The target is the crAss001_48 related protein from Vibrio.

Target sequence, possibly one domain of the protein: MRNEPDYLIRMEQEQEELQEKIQKLEAFAYHNSKFLTLPLVEQLHLSMQLGHMRAYASVLHARIIDKRIKLGGGCSKFDNDE

Starting antibody Fv, numbered sequentially along each chain: VH: EVQLVESGGGLVQPGGSLRLSCAASGFTFSFDGIHWVRQAPGKGLEWVAVIIVWLDITAYADSVKGRFTISADTSKNTAYLQMNSLRAEDTAVYYCAREDIYDPDISGYWGQGTLVTVSS VL: DIQMTQSPSSLSASVGDRVTITCRASQDIGILLAWYQQKPGKAPKLLIYSADKLESGVPSRFSGSGSGTDFTLTISSLQPEDFATYYCQQDYSLRDTFGQGTKVEIK

The predicted pose of the binder on its target:
């Protein structure tokens, strides 16, 4: 099986790292009482940050899928690749 | 294995400064909380400061607020306690301790401590 | 700050005795309380977390109970190695304050 291009490997690594950060922030915000002892403004900002991180992860995931489809999109040939 | 090693303690005059280091190994430093806890000779444990490195969240005991600064360098897997305007009552063994902020039930890993003596 | 008050401040006991130490928080902390043992010249050692959960490698003669504001550490049959100072610590807020300690001495 052919190896993935370097750019796709980097995108997948970025997605994995982002998902780990999302999971850690979710655990802190939803399940750690220390979150509720922060100033309310900080609680709001962290919740907003989590929302933006999830949105970014969703778009990055969609882009990764699209790149994979284009790589597999025809027999053994890629229109723009060498 | 999880390890924490403190360094930077020593003898200092009142009004002086010291920087303590807490070098960590065996865990992902950036996602954990690192605490400093001190113990004056013959006294109990006193919580001093915490940093949650990834989120850049810090807190300080009232006795040190404005004089001490906690920080971290993830590239060196090390936390620091910058101690300024030191007083005789800051004399203590200083421990660093790990907290898993994603499982708040556990903070069982402590260093061996470093002695700070503030004396004329 | 959440204030943690231990009782007693010291006690004398014999090997084999049942020892009970209490800790009271100034506000409801749920079950977010830890118990530590410290021997002279050593770093504190975690015994109990989440009020009643035994840390790995800690003998079963140690137990914890309580929730809310009132917590208890019990040693069911005191052993020679258990003569030490014991601390409670709340893990509810970022400012993880300790109790003042309870020294357990040989009678």

The binding outcomes below, like the structures behind them, were computed and have not been measured.

Trial 1, H:F31I + H:P104A, was predicted to impair binding relative to the starting design, the first incumbent. H:Phe31 of CDR-H1 had lain against the target's Glu20, Lys21 and Lys24 (target residues carry no prefix), while H:Pro104 only grazed His31. The variant could not be placed reliably, but isoleucine may have covered those long side chains less well than a flat ring.

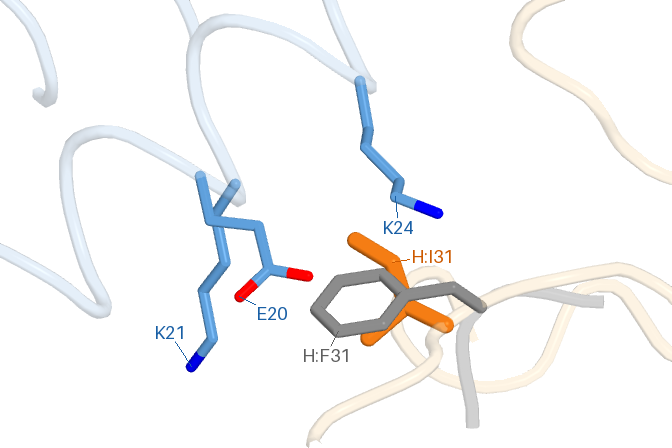
H:F31I near Glu20, Lys21 and Lys24, with the old side chain gray, the new one orange and target residues blue. These views use one predicted model apiece and draw its polar contacts as dashes; some don't hold up in repeat predictions, and the text doesn't count them.

In trial 2, H:Y102L + L:D91T + L:S93L was predicted to impair binding severely. H:Tyr102 of CDR-H3 had packed against Lys24, Ala27 and Phe28, and in CDR-L3, L:Asp91 had formed a salt bridge with Lys34 while L:Ser93 touched Thr37. No dependable pose emerged, and the cost could not be divided among the lost ring, the lost charge and the added bulk.

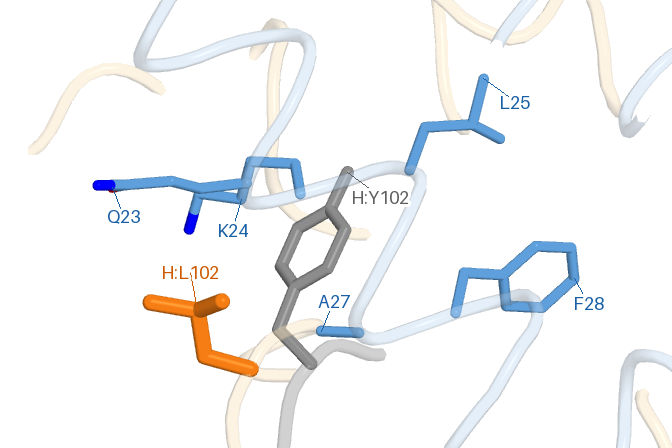
H:Y102L beside Gln23, Lys24, Leu25, Ala27 and Phe28.

Trial 3, H:F29L + H:I101V + L:L94I, left predicted binding about the same and was not kept. H:Val101 stayed on Phe28 without the backbone hydrogen bond that H:Ile101 had made to Asn32. L:Leu94 had rested on Lys34 and Leu38, whereas isoleucine only brushed them and Thr37. Neither residue at H:29 engaged the target steadily.

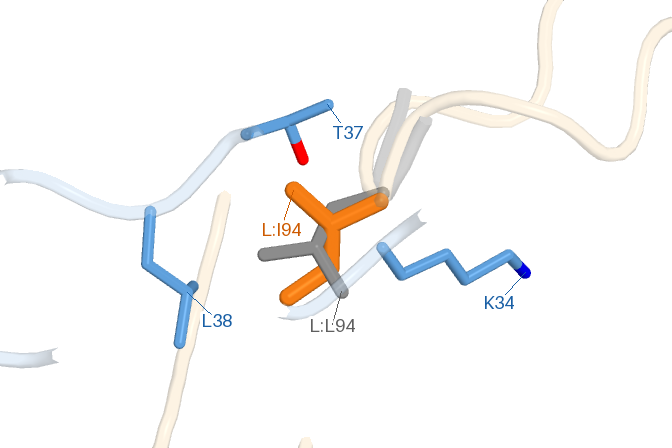
L:L94I with Lys34, Thr37 and Leu38.

H:I52W + H:Y102D + L:Y92E, in trial 4, was predicted to impair binding greatly. H:Ile52 and H:Tyr102 had both contacted Phe28. L:Tyr92 had covered Ser33 and Thr37, with backbone hydrogen bonds to Ser33 and Lys34. The new pose was uncertain, but carboxylates were probably poor substitutes for packing rings, and tryptophan may have crowded Phe28.

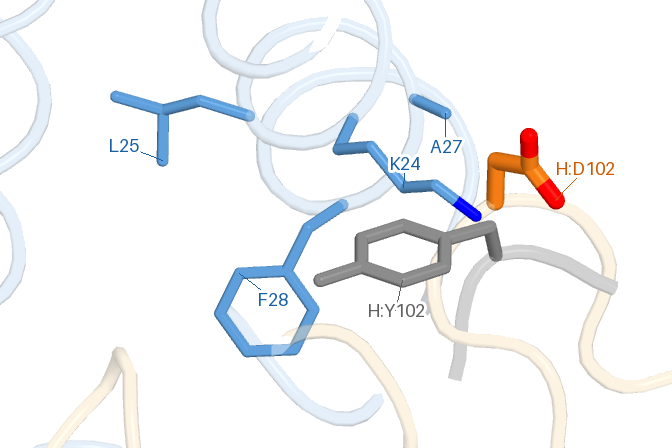
H:Y102D near Lys24, Leu25, Ala27 and Phe28.

For trial 5, H:P104K + L:Y92T + L:L94S, the prediction was sharply impaired binding. No reliable complex was obtained. The smaller, polar light-chain residues plausibly gave up the packing that L:Tyr92 and L:Leu94 had supplied from Ser33 to Leu38, and losing the proline may have loosened CDR-H3.

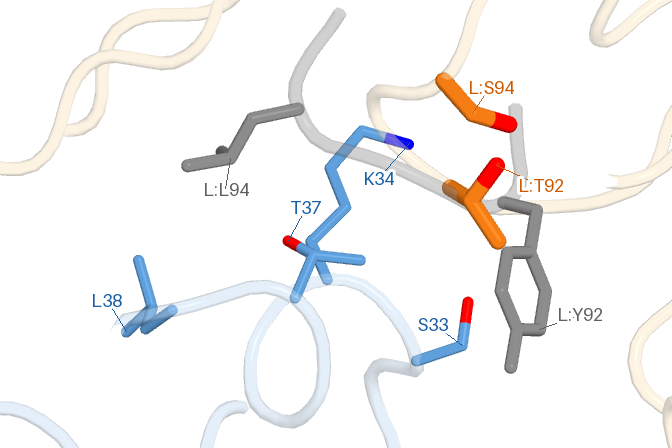
L:Y92T and L:L94S with Ser33, Lys34, Thr37 and Leu38.

Trial 6, H:E99S + L:D91E + L:S93N, was also predicted to impair binding greatly. Lys34 had been held in salt bridges by H:Glu99, L:Asp91 and L:Asp96. The edits removed the first acid, lengthened the second and enlarged the serine next to Thr37. A disrupted lysine site was a reasonable inference, though there was no trustworthy pose to check.

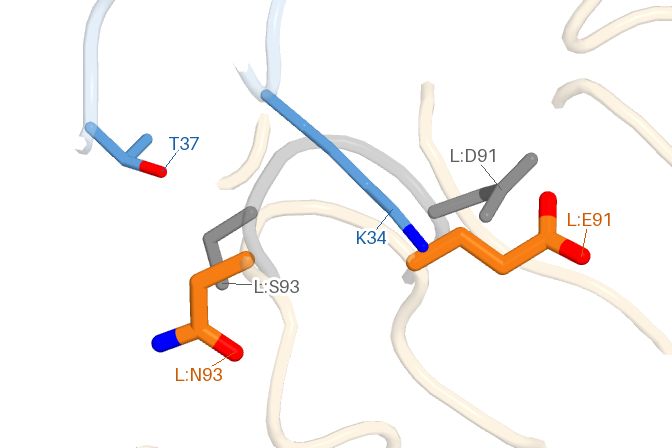
L:S93N and L:D91E beside Lys34 and Thr37.

In trial 7, H:L55E + H:Y102D was predicted to impair binding. H:Leu55 of CDR-H2 had packed on Leu25 and Phe28; glutamate instead met Leu46 and hydrogen-bonded to Gln49. H:Asp102 formed a salt bridge with Lys24 but did not pack on Ala27 or Phe28. H:Phe31 shifted from Glu20 and Lys21 toward Leu25, which H:Trp54 no longer covered. The new polar contacts apparently did not repay the lost hydrophobic ones.

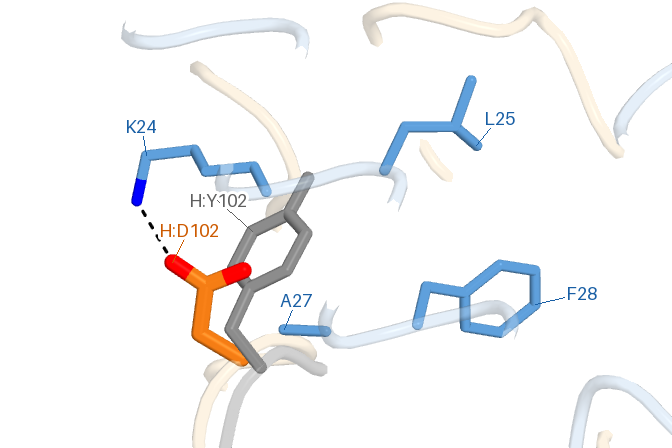
H:Y102D with Lys24, Leu25, Ala27 and Phe28.

Trial 8 combined H:F31W + H:W54F + H:L55I and was predicted to impair binding. Tryptophan at H:31 kept the old contacts. H:Trp54 had spanned Lys21, Lys24, Leu25 and Met53, but the smaller phenylalanine reached only Leu25, and H:Ile55 traded Leu25 for Leu46 while staying on Phe28. Shape therefore seemed to matter here as well as hydrophobicity.

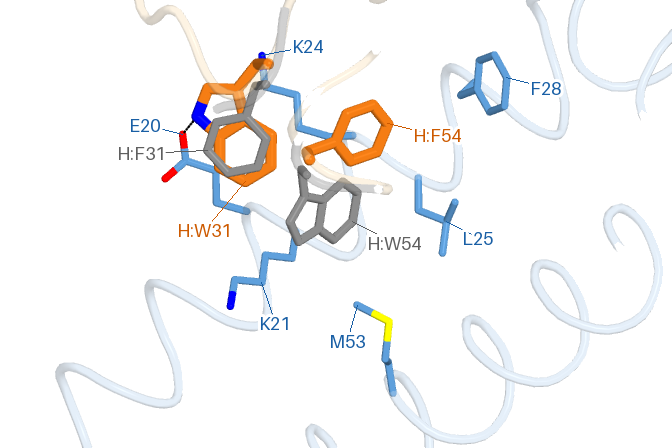
H:F31W and H:W54F among Glu20, Lys21, Lys24, Leu25, Phe28 and Met53.

Trial 9 combined H:I101V + H:I106V + L:L94I and was predicted to improve binding, so it became the incumbent. H:Val101 retained both Phe28 and the bond to Asn32. L:Ile94 stayed on Lys34 and exchanged packing on Leu38 for a backbone hydrogen bond to Thr37, which L:Ser93 stopped touching. The only difference from trial 3 was H:I106V in place of H:F29L. Neither position contacted the target steadily, so their influence was presumably indirect.

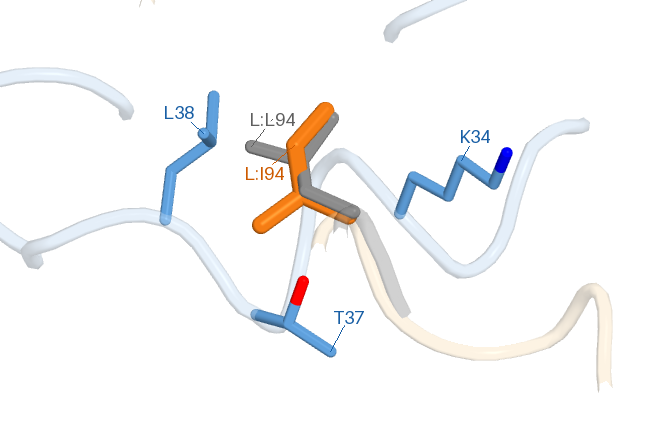
L:L94I next to Lys34, Thr37 and Leu38.

With H:F31N + L:D91E + L:Y92Q in trial 10, binding was predicted to be heavily impaired. The variant had no convincing pose. Amides replaced the rings that had covered Glu20, Lys21 and Lys24 on one side and Ser33 and Thr37 on the other, probably costing packing at both sites. The longer acid at L:91 may also have fitted Lys34 poorly.

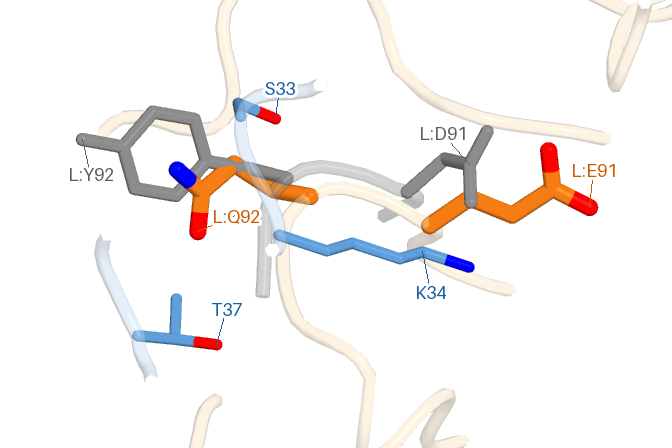
L:Y92Q and L:D91E near Ser33, Lys34 and Thr37.

With H:T58I + H:G108P + L:D91T in trial 11, binding was predicted to improve, and all three edits were carried forward. L:Thr91 gave up the salt bridge and only skimmed Ser33 and Lys34, while L:Ser93 regained Thr37. Neither heavy-chain position had steady target contact. The contacts did not explain the gain, although proline may have stiffened CDR-H3. The acid at L:91 was evidently dispensable in this combination.

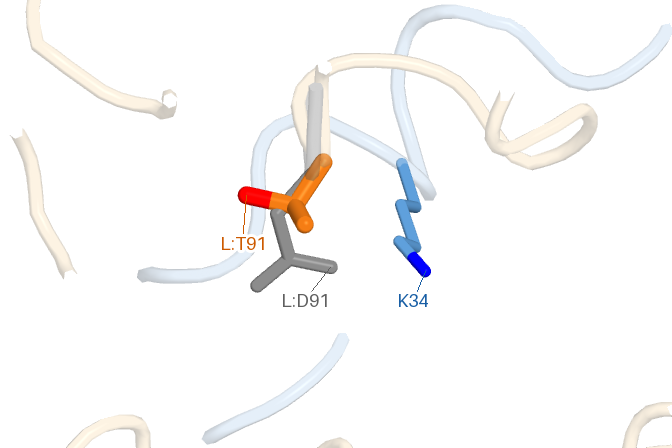
L:D91T beside Lys34.

Trial 12, H:F31G + H:D56N + L:I94T, was predicted to impair binding. Glycine lost all of H:Phe31's packing, and H:Asn56 lost the aspartate's faint contact with Glu42. L:Ile94 had by now been touching Leu38 as well as bonding to Thr37, but threonine kept only Lys34. A new backbone hydrogen bond between L:Ser93 and Lys34 apparently could not compensate.

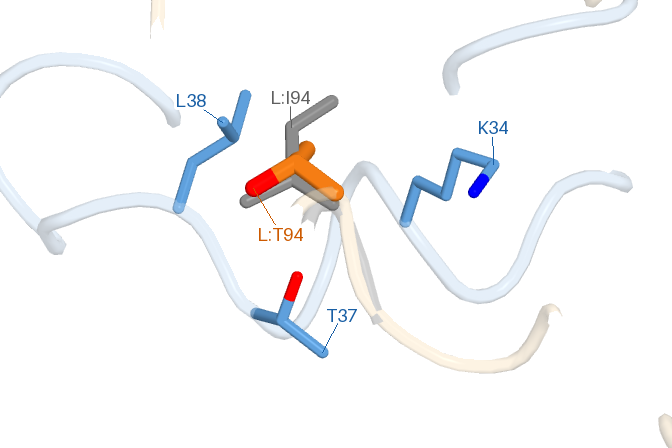
L:I94T with Lys34, Thr37 and Leu38.

The edits of trial 13, H:F31L + H:Y102W, were predicted to impair binding. Leucine met the same residues as H:Phe31, and H:Trp102 kept Lys24 and Phe28 but not Ala27. H:Ile52 and H:Leu55 came off Phe28, and H:Trp54 off Lys24, suggesting that the larger ring might have disturbed the fit of CDR-H2.

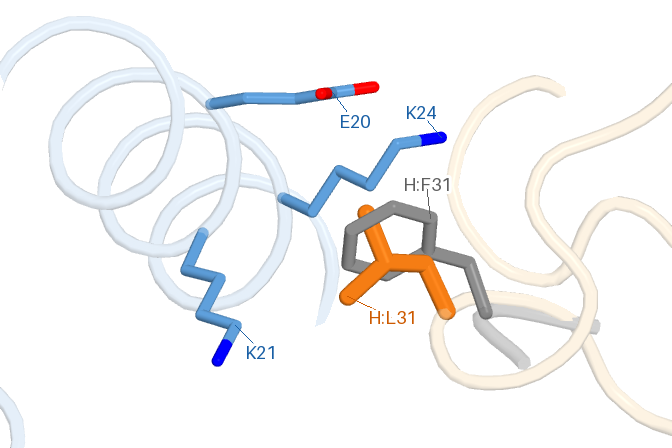
H:F31L against Glu20, Lys21 and Lys24.

In trial 14, H:D56A + L:Y92F + L:I94L made little difference to predicted binding, and the incumbent stayed. L:Phe92 preserved the backbone bonds and the packing on Ser33, so the hydroxyl seemed unnecessary. L:Leu94 held only Lys34, and alanine at H:56 remained marginal to Glu42. L:92 and L:93 lost their packing on Thr37, and H:Trp54 on Lys24, at no evident net cost.

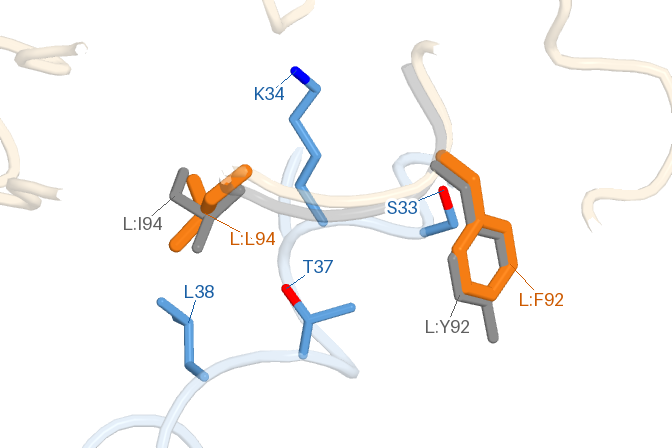
L:Y92F and L:I94L with Ser33, Lys34, Thr37 and Leu38.

Trial 15, H:L55N + H:Y102S, was predicted to impair binding severely. Both original residues had leaned on Phe28, and their smaller, polar replacements yielded no reliable pose. As in trial 7, stripping nonpolar cover from this patch was the likely cause.

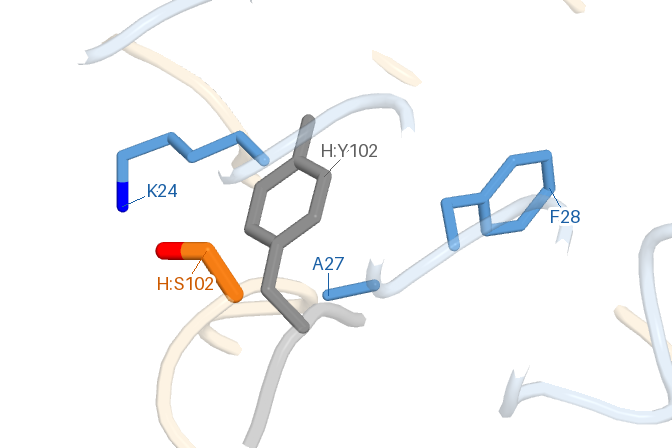
H:Y102S laid onto the earlier design's pose, with Lys24, Ala27 and Phe28.

For H:V101I + H:Y102F + L:T91D, trial 16, the prediction was impaired binding. H:Ile101 added packing on Lys34, L:Asp91 restored its salt bridge and L:Ser93 gained a backbone bond to the same lysine. H:Phe102, however, missed Ala27, and H:Trp54 left Lys24. The contacts singled out no cause, but more interactions with Lys34 did not ensure a better prediction.

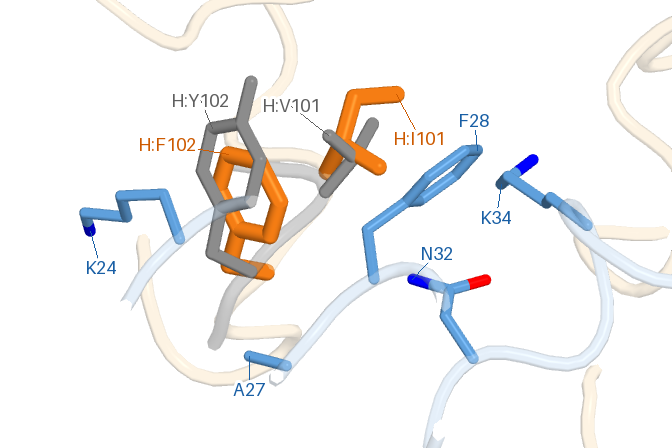
H:V101I and H:Y102F near Lys24, Ala27, Phe28, Asn32 and Lys34.

For H:V53A + L:L32A, trial 17, the prediction was improved binding, and the variant became the incumbent. H:53 had no steady target contact before or after, and shortening L:Leu32 in CDR-L1 removed only a glancing touch on Ser33. L:Ser93 gained the backbone bond to Lys34 and H:Trp54 left Lys24, but both shifts had also appeared in trial 16. The smaller side chains may have let the loops settle, though the contacts left the reason open.

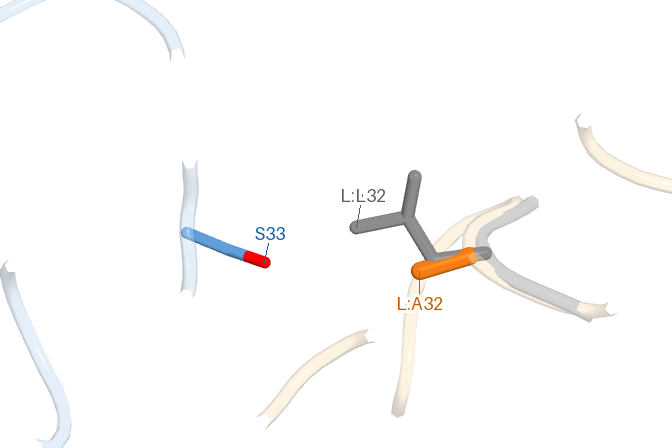
L:L32A beside Ser33.

Trial 18, H:Y102F + L:T91A + L:D96Y, was predicted to impair binding greatly. H:Phe102 matched the tyrosine's current contacts, Lys24 and Phe28. L:Ala91 made a backbone hydrogen bond to Lys34, and H:Glu99 and H:Trp54 regained packing on Lys34 and Lys24, respectively. However, L:Tyr96 lost the aspartate's salt bridge and scarcely reached Lys34, L:Ser93 lost its bond to that lysine, and L:Ile94 let go of Thr37 and Leu38. Replacing the acid with a bulky ring plausibly unseated CDR-L3, although that edit was not isolated.

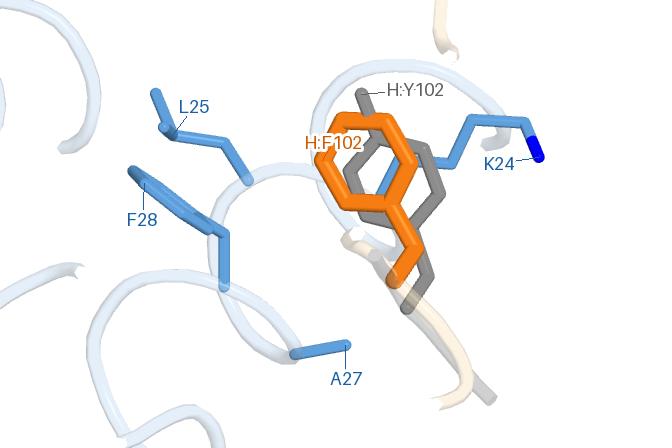
H:Y102F with Lys24, Leu25, Ala27 and Phe28.

The best design was that of trial 17, carrying H:V53A + H:T58I + H:I101V + H:I106V + H:G108P + L:L32A + L:D91T + L:L94I. It had a confidently modelled interface and was predicted to improve binding greatly over the start.

Final sequence: VH: EVQLVESGGGLVQPGGSLRLSCAASGFTFSFDGIHWVRQAPGKGLEWVAVIIAWLDIIAYADSVKGRFTISADTSKNTAYLQMNSLRAEDTAVYYCAREDVYDPDVSPYWGQGTLVTVSS VL: DIQMTQSPSSLSASVGDRVTITCRASQDIGIALAWYQQKPGKAPKLLIYSADKLESGVPSRFSGSGSGTDFTLTISSLQPEDFATYYCQQTYSIRDTFGQGTKVEIK

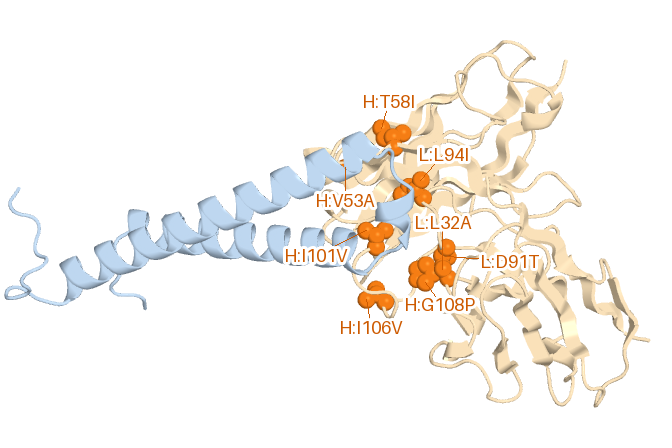
The whole final complex, with the target pale blue, the binder pale orange and side chains that differ from the start as orange spheres.

Although no edit was tested alone, the predictions favored nonpolar cover over the target's helical face: phenylalanine at H:31 against Glu20, Lys21 and Lys24, tryptophan at H:54 on Lys21 and Leu25, and a ring of H:Ile52, H:Leu55, H:Ile57, H:Val101 and H:Tyr102 around Phe28. At Lys34 they favored acids at H:99 and L:96, with neutral threonine acceptable at L:91. They also favored an aromatic residue at L:92, serine at L:93 and an aliphatic residue at L:94, with backbone hydrogen bonds along Asn32, Ser33, Lys34 and Thr37.

The predictions argued against polar or charged replacements around Phe28, even those offering a salt bridge, and against removing the L:92 ring or either remaining acid at Lys34. Every variant that altered H:Phe31, H:Leu55 or H:Tyr102 fared worse, even with similar side chains. The predicted gains came from combinations that preserved this core while making modest changes in and around it.